# Redesigning a nanobody against a PepSY domain

The target is a PepSY domain-containing protein from Alphaproteobacteria.

Target sequence: MLRLATMLALVASPGLALLSPYYDSAEKITTILQDSAVAAALRQAPIGAVSNTDSFPDGADEWTVRTQDCDLVLRLNAVAPEGTGKITYSVEISTHCP

Starting nanobody, numbered sequentially rather than by an antibody scheme: QVQLVESGGGLAKPGGSLRLSCVATGTIKRIRVMGWYRQAPGKDRELVAEIMILGTIRYADSVKGRFTISRDDAKNAVYLQMSDLKSEDTAVYYCNILPKLRDSTRGELYDYWGQGTRVTVSS

The two are predicted to dock like this:
Amino acid sequence: MLRLATMLALVASPGLALLSPYYDSAEKITTILQDSAVAAALRQAPIGAVSNTDSFPDGADEWTVRTQDCDLVLRLNAVAPEGTGKITYSVEISTHCP
Amino acid sequence: QVQLVESGGGLAKPGGSLRLSCVATGTIKRIRVMGWYRQAPGKDRELVAEIMILGTIRYADSVKGRFTISRDDAKNAVYLQMSDLKSEDTAVYYCNILPKLRDSTRGELYDYWGQGTRVTVSS
Repeated sequence: MLRLATMLALVASPGLALLSPYYDSAEKITTILQDSAVAAALRQAPIGAVSNTDSFPDGADEWTVRTQDCDLVLRLNAVAPEGTGKITYSVEISTHCP
Repeated sequence: QVQLVESGGGLAKPGGSLRLSCVATGTIKRIRVMGWYRQAPGKDRELVAEIMILGTIRYADSVKGRFTISRDDAKNAVYLQMSDLKSEDTAVYYCNILPKLRDSTRGELYDYWGQGTRVTVSS
């Protein structure tokens, strides 16, 4: 009995992309670095680091992008797809670069 | 929910030194940005120094090489070591922090300010 419920739950979610933890984190980082608001906030300066700096009880991540002059803190929210499709992420910037 | 207590201000002679301290108390999980601003009479408040979550530091050009900011995360404290003080450093100095609170489920956009500590540099 133990295995049945687990397999059915996974198969029943075709709108969700199931990536390994490695590729899931790569998807999150890619989303952050391609976000135009992030690039603008950092004035397109060269990126020095991308770090997962915290997590929230609701499952959202806190990420920080470091340049020479700024540690830009942001929250990354999972966005459920409309209909069938992959989970995407949206960026909510928490701090500002002066 | 968060209170800031500044100390270390006072009177100094030109060329002298002062060390400002700011301790944050309350429902703080982590502090993302800590810094010092100052406001001279009749002027706008300006950034003096800030230190960010990954250790990036920014100084106003007017204090670079003379002031040093540091933090102590265990105490939720930020310090400003002021050296080679000049009369133009006379101002009220305000501590500013951007925290993550323990009960927050969102990124925090609210920052907190101290009441200020006066620094006077005169001969």

Every structure and effect described here comes from a computer's prediction of the interface, not from measurement.

## CDR3 and the target's E92

What happens with R106Y, in the binder's CDR3? The variant ranks worse than the starting design. R106 forms a salt bridge with the target's E92, which a neutral tyrosine cannot do. The model finds no reliable placement for this variant, however, so the cause is uncertain.

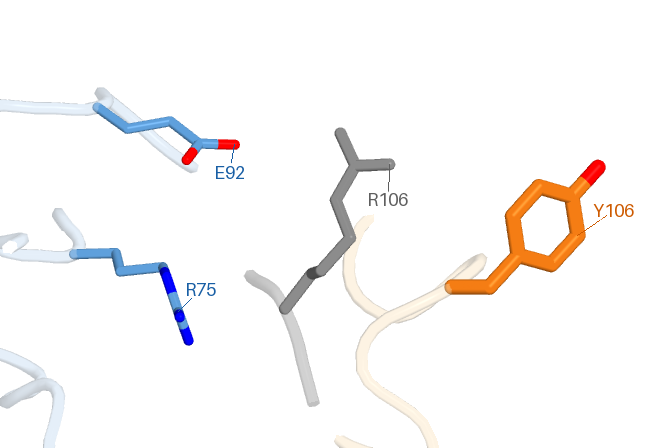
R106Y overlaid on the starting pose near target R75 and E92, with the old side chain gray, the new one orange and target residues blue. Throughout, dashed lines are the polar contacts of just the one model drawn; the text counts only contacts that most of the models share.

## CDR1, CDR2 and the target's acidic residues

How do R30K in CDR1 and M52Q in CDR2 fare together? The pair ranks better and becomes the parent sequence, the base for further replacements. K30 keeps arginine's hydrogen bond to the backbone of target T53, and adds contact with D54 and a salt bridge to E62. M52 only rests against target C70 and D71, whereas the amide of Q52 hydrogen-bonds to the D71 backbone. Either gain could be responsible.

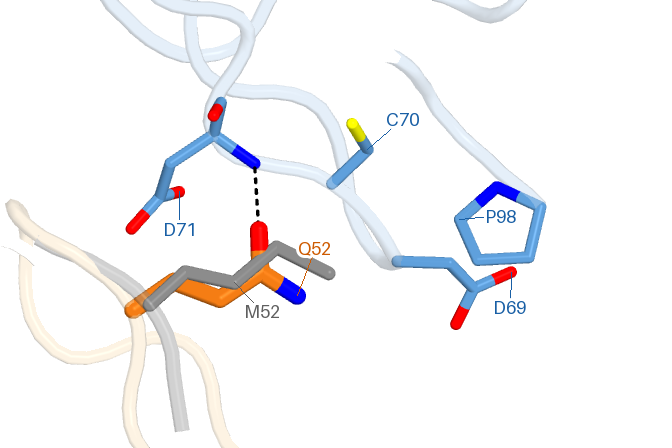
M52Q beside target D69, C70, D71 and P98.

What about K29M in CDR1 with T56A in CDR2? This variant is far less likely to bind, by the model. K29 only grazes target D54 in the parent sequence, while T56 hydrogen-bonds to target R66 and D71. Losing the threonine hydroxyl is a plausible cause, but the new pose is unreliable and the two replacements cannot be separated.

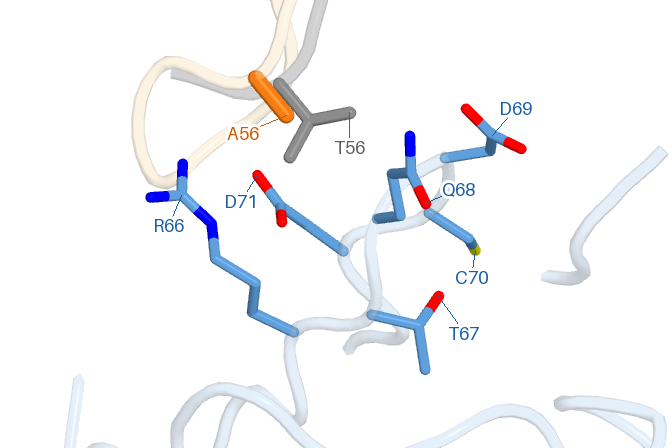
T56A beside the target stretch from R66 to D71.

## Contacts along CDR3 and CDR2

Does pairing R106K with L109M in CDR3 change anything? The ranking stays about the same, and neither is kept. K106 gives up the salt bridge to target E92 and still lies near the like-charged R75, while M109 touches target S94 as leucine does. That bridge looks dispensable, so its loss alone may not explain the R106Y result.

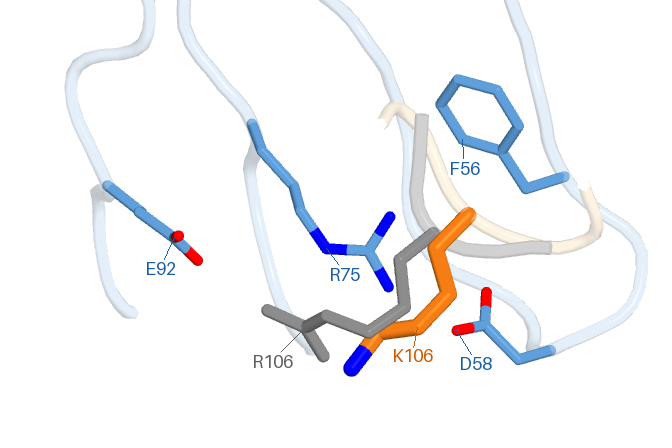
R106K among target F56, D58, R75 and E92.

What does R58G do in CDR2? The predicted effect is neutral, and arginine stays. R58 leans on P98, the target's last residue, and glycine has no side chain to do so. Apparently arginine contributes little here.

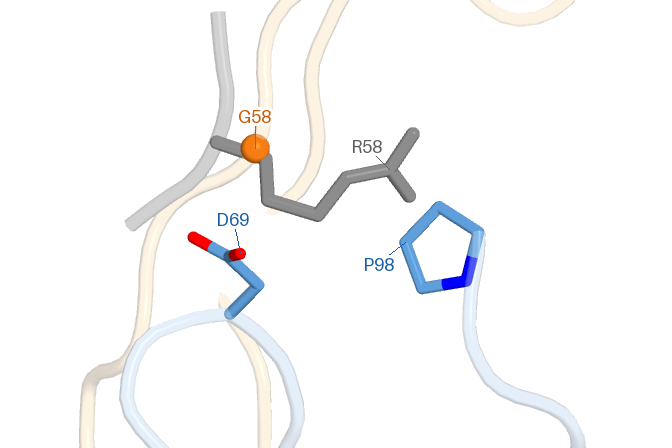
R58G near target D69 and P98.

How does T56L alone compare? It ranks lower than the parent sequence. Leucine sits against target D69 and C70 but lacks threonine's hydrogen bonds to R66 and D71, and the neighboring binder residue G55 loses its backbone bond to D71. Nonpolar bulk seems a poor substitute for this polar network.

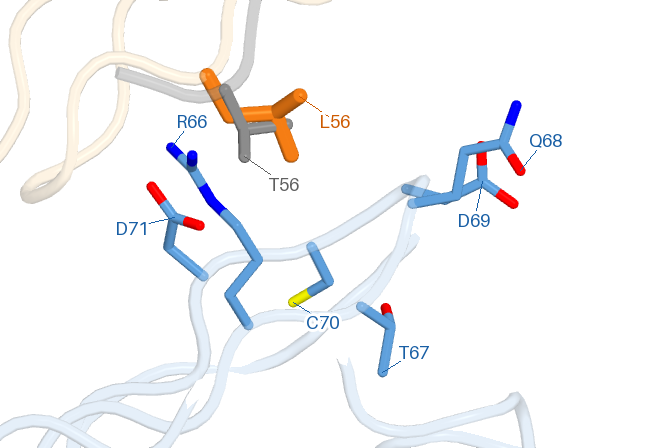
T56L facing target residues R66 to D71.

What follows from K100P and L109Q, both in CDR3? Together they are predicted to destabilize the complex. K100 forms a salt bridge with target D54, bonds to the S55 backbone and lies against F56, and proline keeps none of this. Q109 trades packing on target S94 for a hydrogen bond to its backbone. The missing lysine is the likelier culprit, though neither replacement is tested alone.

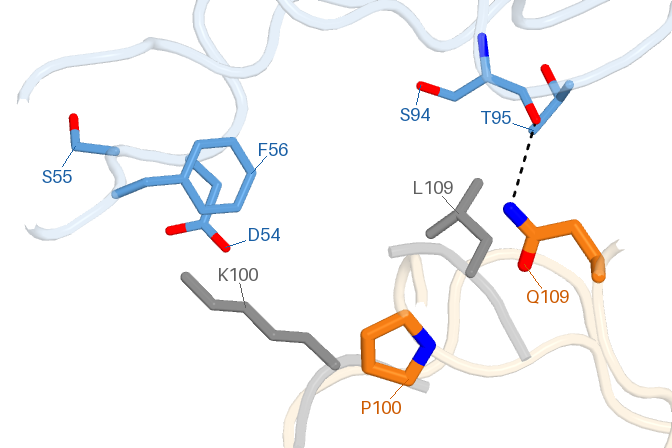
K100P and L109Q with target D54, S55, F56, S94 and T95.

## Around the target's E62 and R66

What is the effect of R32Y in CDR1? The predicted effect is positive, and Y32 joins the parent sequence. Arginine's salt bridge with target E62 becomes a hydrogen bond, and the tyrosine ring also covers target V73 and T95. The binder's K100 now pairs with E62 and its K29 with D54, although its I53 loses several contacts. Tyrosine probably suits this spot because it serves polar and nonpolar neighbors at once.

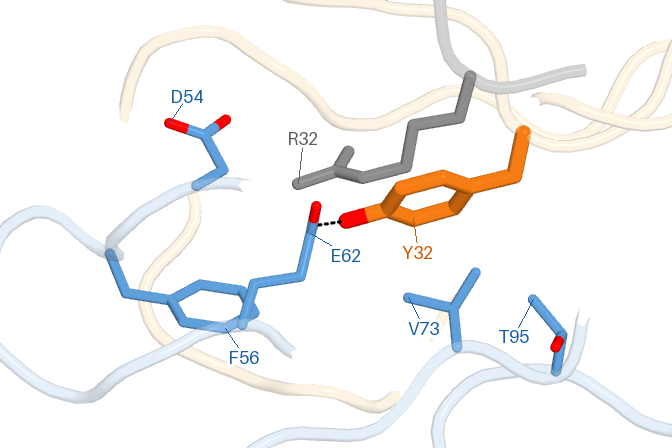
R32Y among target D54, F56, E62, V73 and T95.

What does T56E do in CDR2? The variant ranks far worse, and its pose is too uncertain to read. Threonine bonds to both R66 and D71 of the target. Glutamate might suit R66, but it is longer and would bring a negative charge close to D69 and D71. Taken with the leucine result, this suggests a need for a small, neutral, polar side chain.

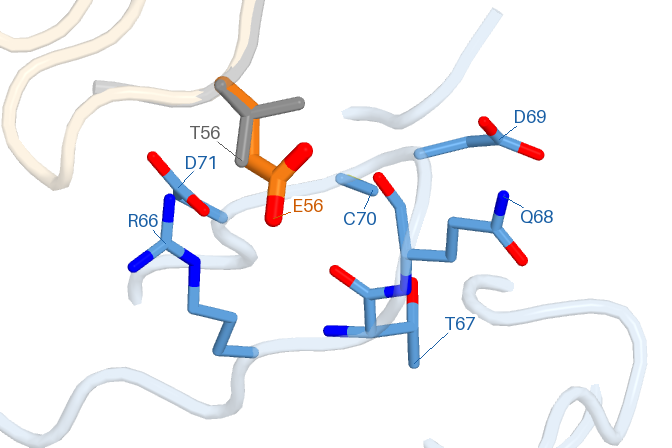
T56E overlaid on the parent sequence's pose, beside target residues R66 to D71.

## The CDR3 rim and the target's C-terminus

Does S104D in CDR3 matter? The variant ranks about level with the parent sequence, which is retained. Serine only brushes target F56 and P57, and aspartate makes no lasting contact, as fits a peripheral position.

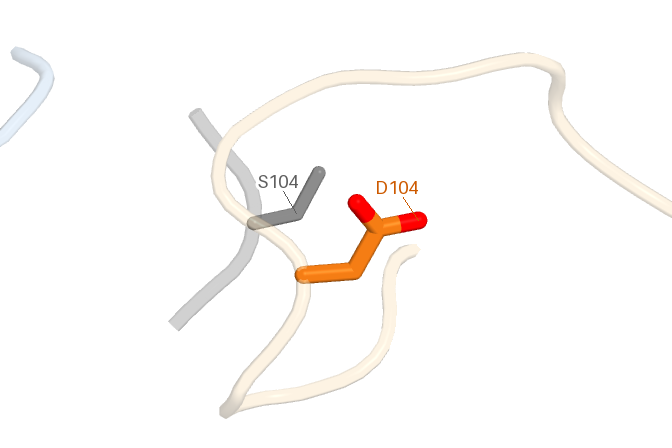
S104D, with no target residue close enough to draw.

How does R58W in CDR2 perform? It is predicted to stabilize the complex and is carried forward. Tryptophan rests on target P98, as arginine does. Nearby, the binder's E50 also reaches P98 and its Q52 and T56 meet target C70, while some contacts from its K30 and T105 fade. Since glycine makes no difference here, the gain probably reflects something arginine lacks: a broad aromatic face to lay against proline.

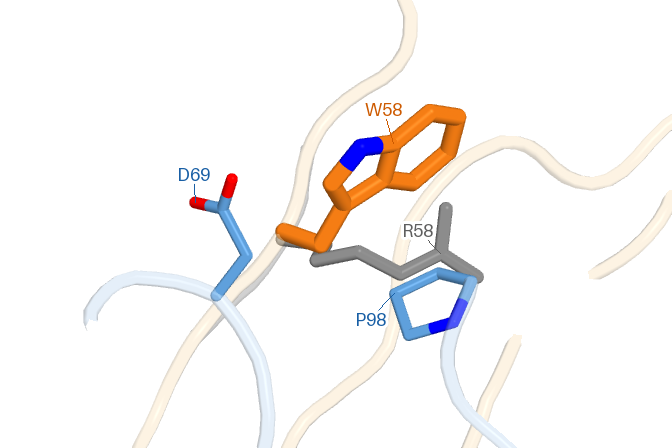
R58W near target D69 and P98.

What about Y110N in CDR3? The ranking is essentially unchanged, and the parent sequence keeps tyrosine. Neither side chain maintains contact with the target, so the interface has little to gain or lose.

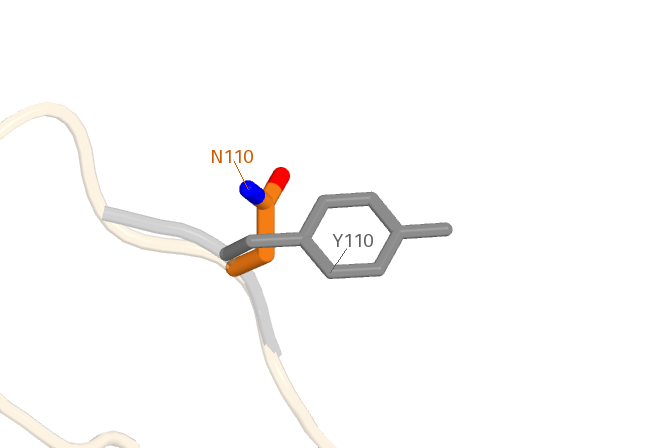
Y110N, with no target residue within drawing range.

## CDR1 and CDR3 around the target's S94 to H96

What do K29R in CDR1 and L109M in CDR3 do together? The variant ranks higher, and both enter the parent sequence. R29 preserves lysine's salt bridge with target D54. M109 keeps leucine's contact with target S94, adds a backbone-to-backbone hydrogen bond there and reaches F56. The binder's T105 gains contacts with target P57, D58 and R75, while its R106 leaves R75 and E92. CDR3 may be seated better, but L109M brings no gain when paired with R106K, so it cannot take sole credit.

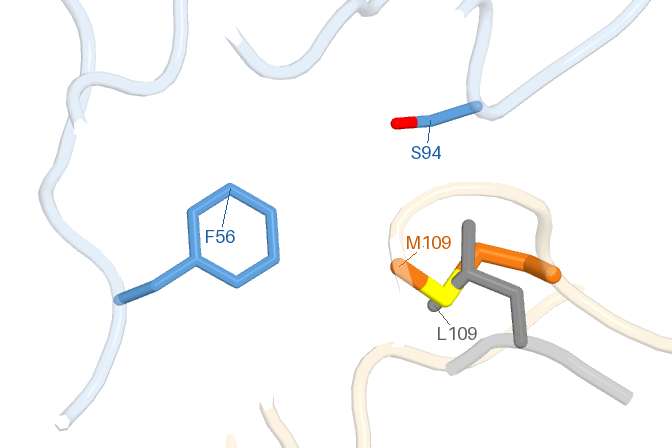
L109M beside target F56 and S94.

How does V33R in CDR1 fare alongside Y110N? The predicted effect is negative. V33 has no stable target contact, whereas R33 hydrogen-bonds to target H96, and binder position 110 stays out of contact. Meanwhile the binder's T105 leaves target P57 and D58, and its G107 loses a backbone bond to S94. These losses may outweigh the new bond.

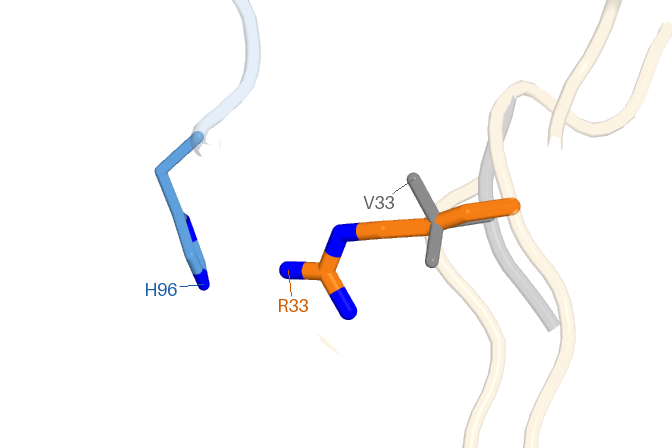
V33R, from the variant that also carries Y110N, next to target H96.

What happens with L98F in CDR3? The model rates it less likely to bind. Both side chains touch target T95, but with phenylalanine the binder's T105 loses its hold on target P57, D58 and R75. The larger ring may displace the loop without reaching a new partner.

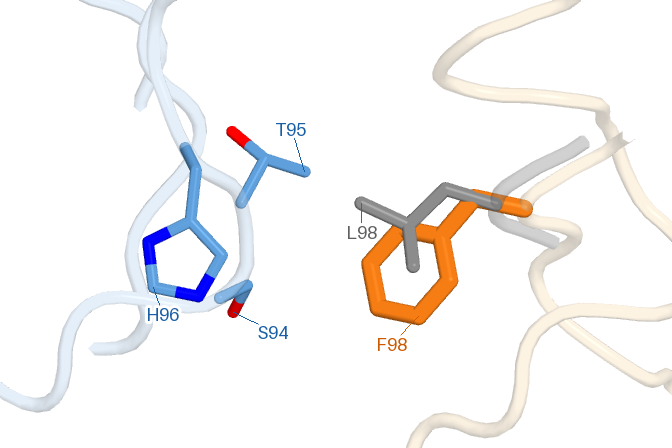
L98F beside target S94, T95 and H96.

And V33R by itself? It ranks below the parent sequence, so Y110N is not needed for the earlier drop. Unlike valine, arginine reaches target H96, though only just. The binder's T105 again leaves target P57 and D58, and its E50 leaves P98. A long, charged side chain here seems to disturb more than it adds.

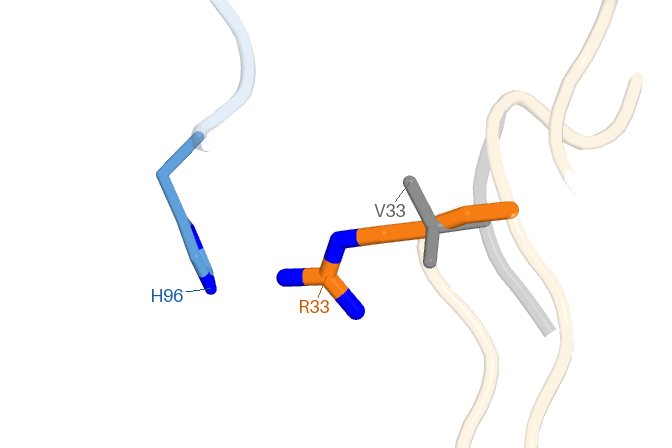
V33R alone, next to target H96.

## What this target wants from a binder

The best design carries K29R, R30K, R32Y, M52Q, R58W and L109M. It ranks far better than the start, and its interface is predicted with confidence.

Final sequence: QVQLVESGGGLAKPGGSLRLSCVATGTIRKIYVMGWYRQAPGKDRELVAEIQILGTIWYADSVKGRFTISRDDAKNAVYLQMSDLKSEDTAVYYCNILPKLRDSTRGEMYDYWGQGTRVTVSS

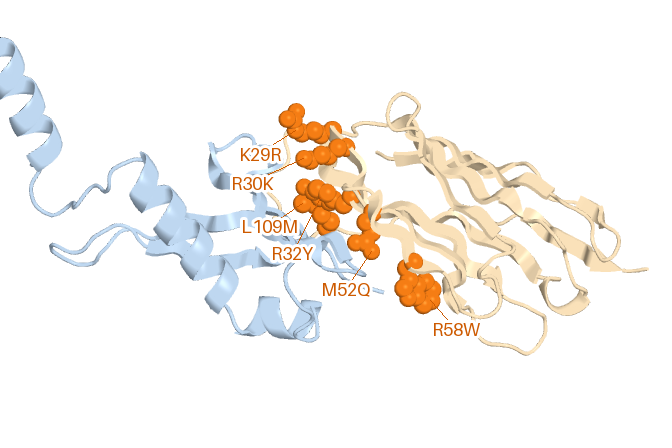
The final complex, target pale blue and binder pale orange, with side chains that differ from the start as orange spheres.

The predictions favor positive side chains at binder positions 29, 30 and 100, facing the target's acidic D54 and E62. Around target R66 and D71 they favor hydrogen bonding, supplied by the binder's T56, Q52 and the backbone of L54 and G55. The small hydroxyl side chain at 56 looks especially important, since every variant that replaces it ranks lower.

Aromatic rings are favored at binder position 32, against target E62, V73 and T95, and at 58, against P98. In CDR3, the preferred design has leucine at 98 on target T95 and methionine at 109 on F56 and S94. Support for the new residues at 29, 30, 52 and 109 comes only from paired replacements.

The predictions argue against leucine or glutamate at binder position 56, arginine at 33, phenylalanine at 98, tyrosine at 106 and probably proline at 100. Positions 104 and 110 appear tolerant. A new contact is best weighed against what the neighboring loops give up to make it.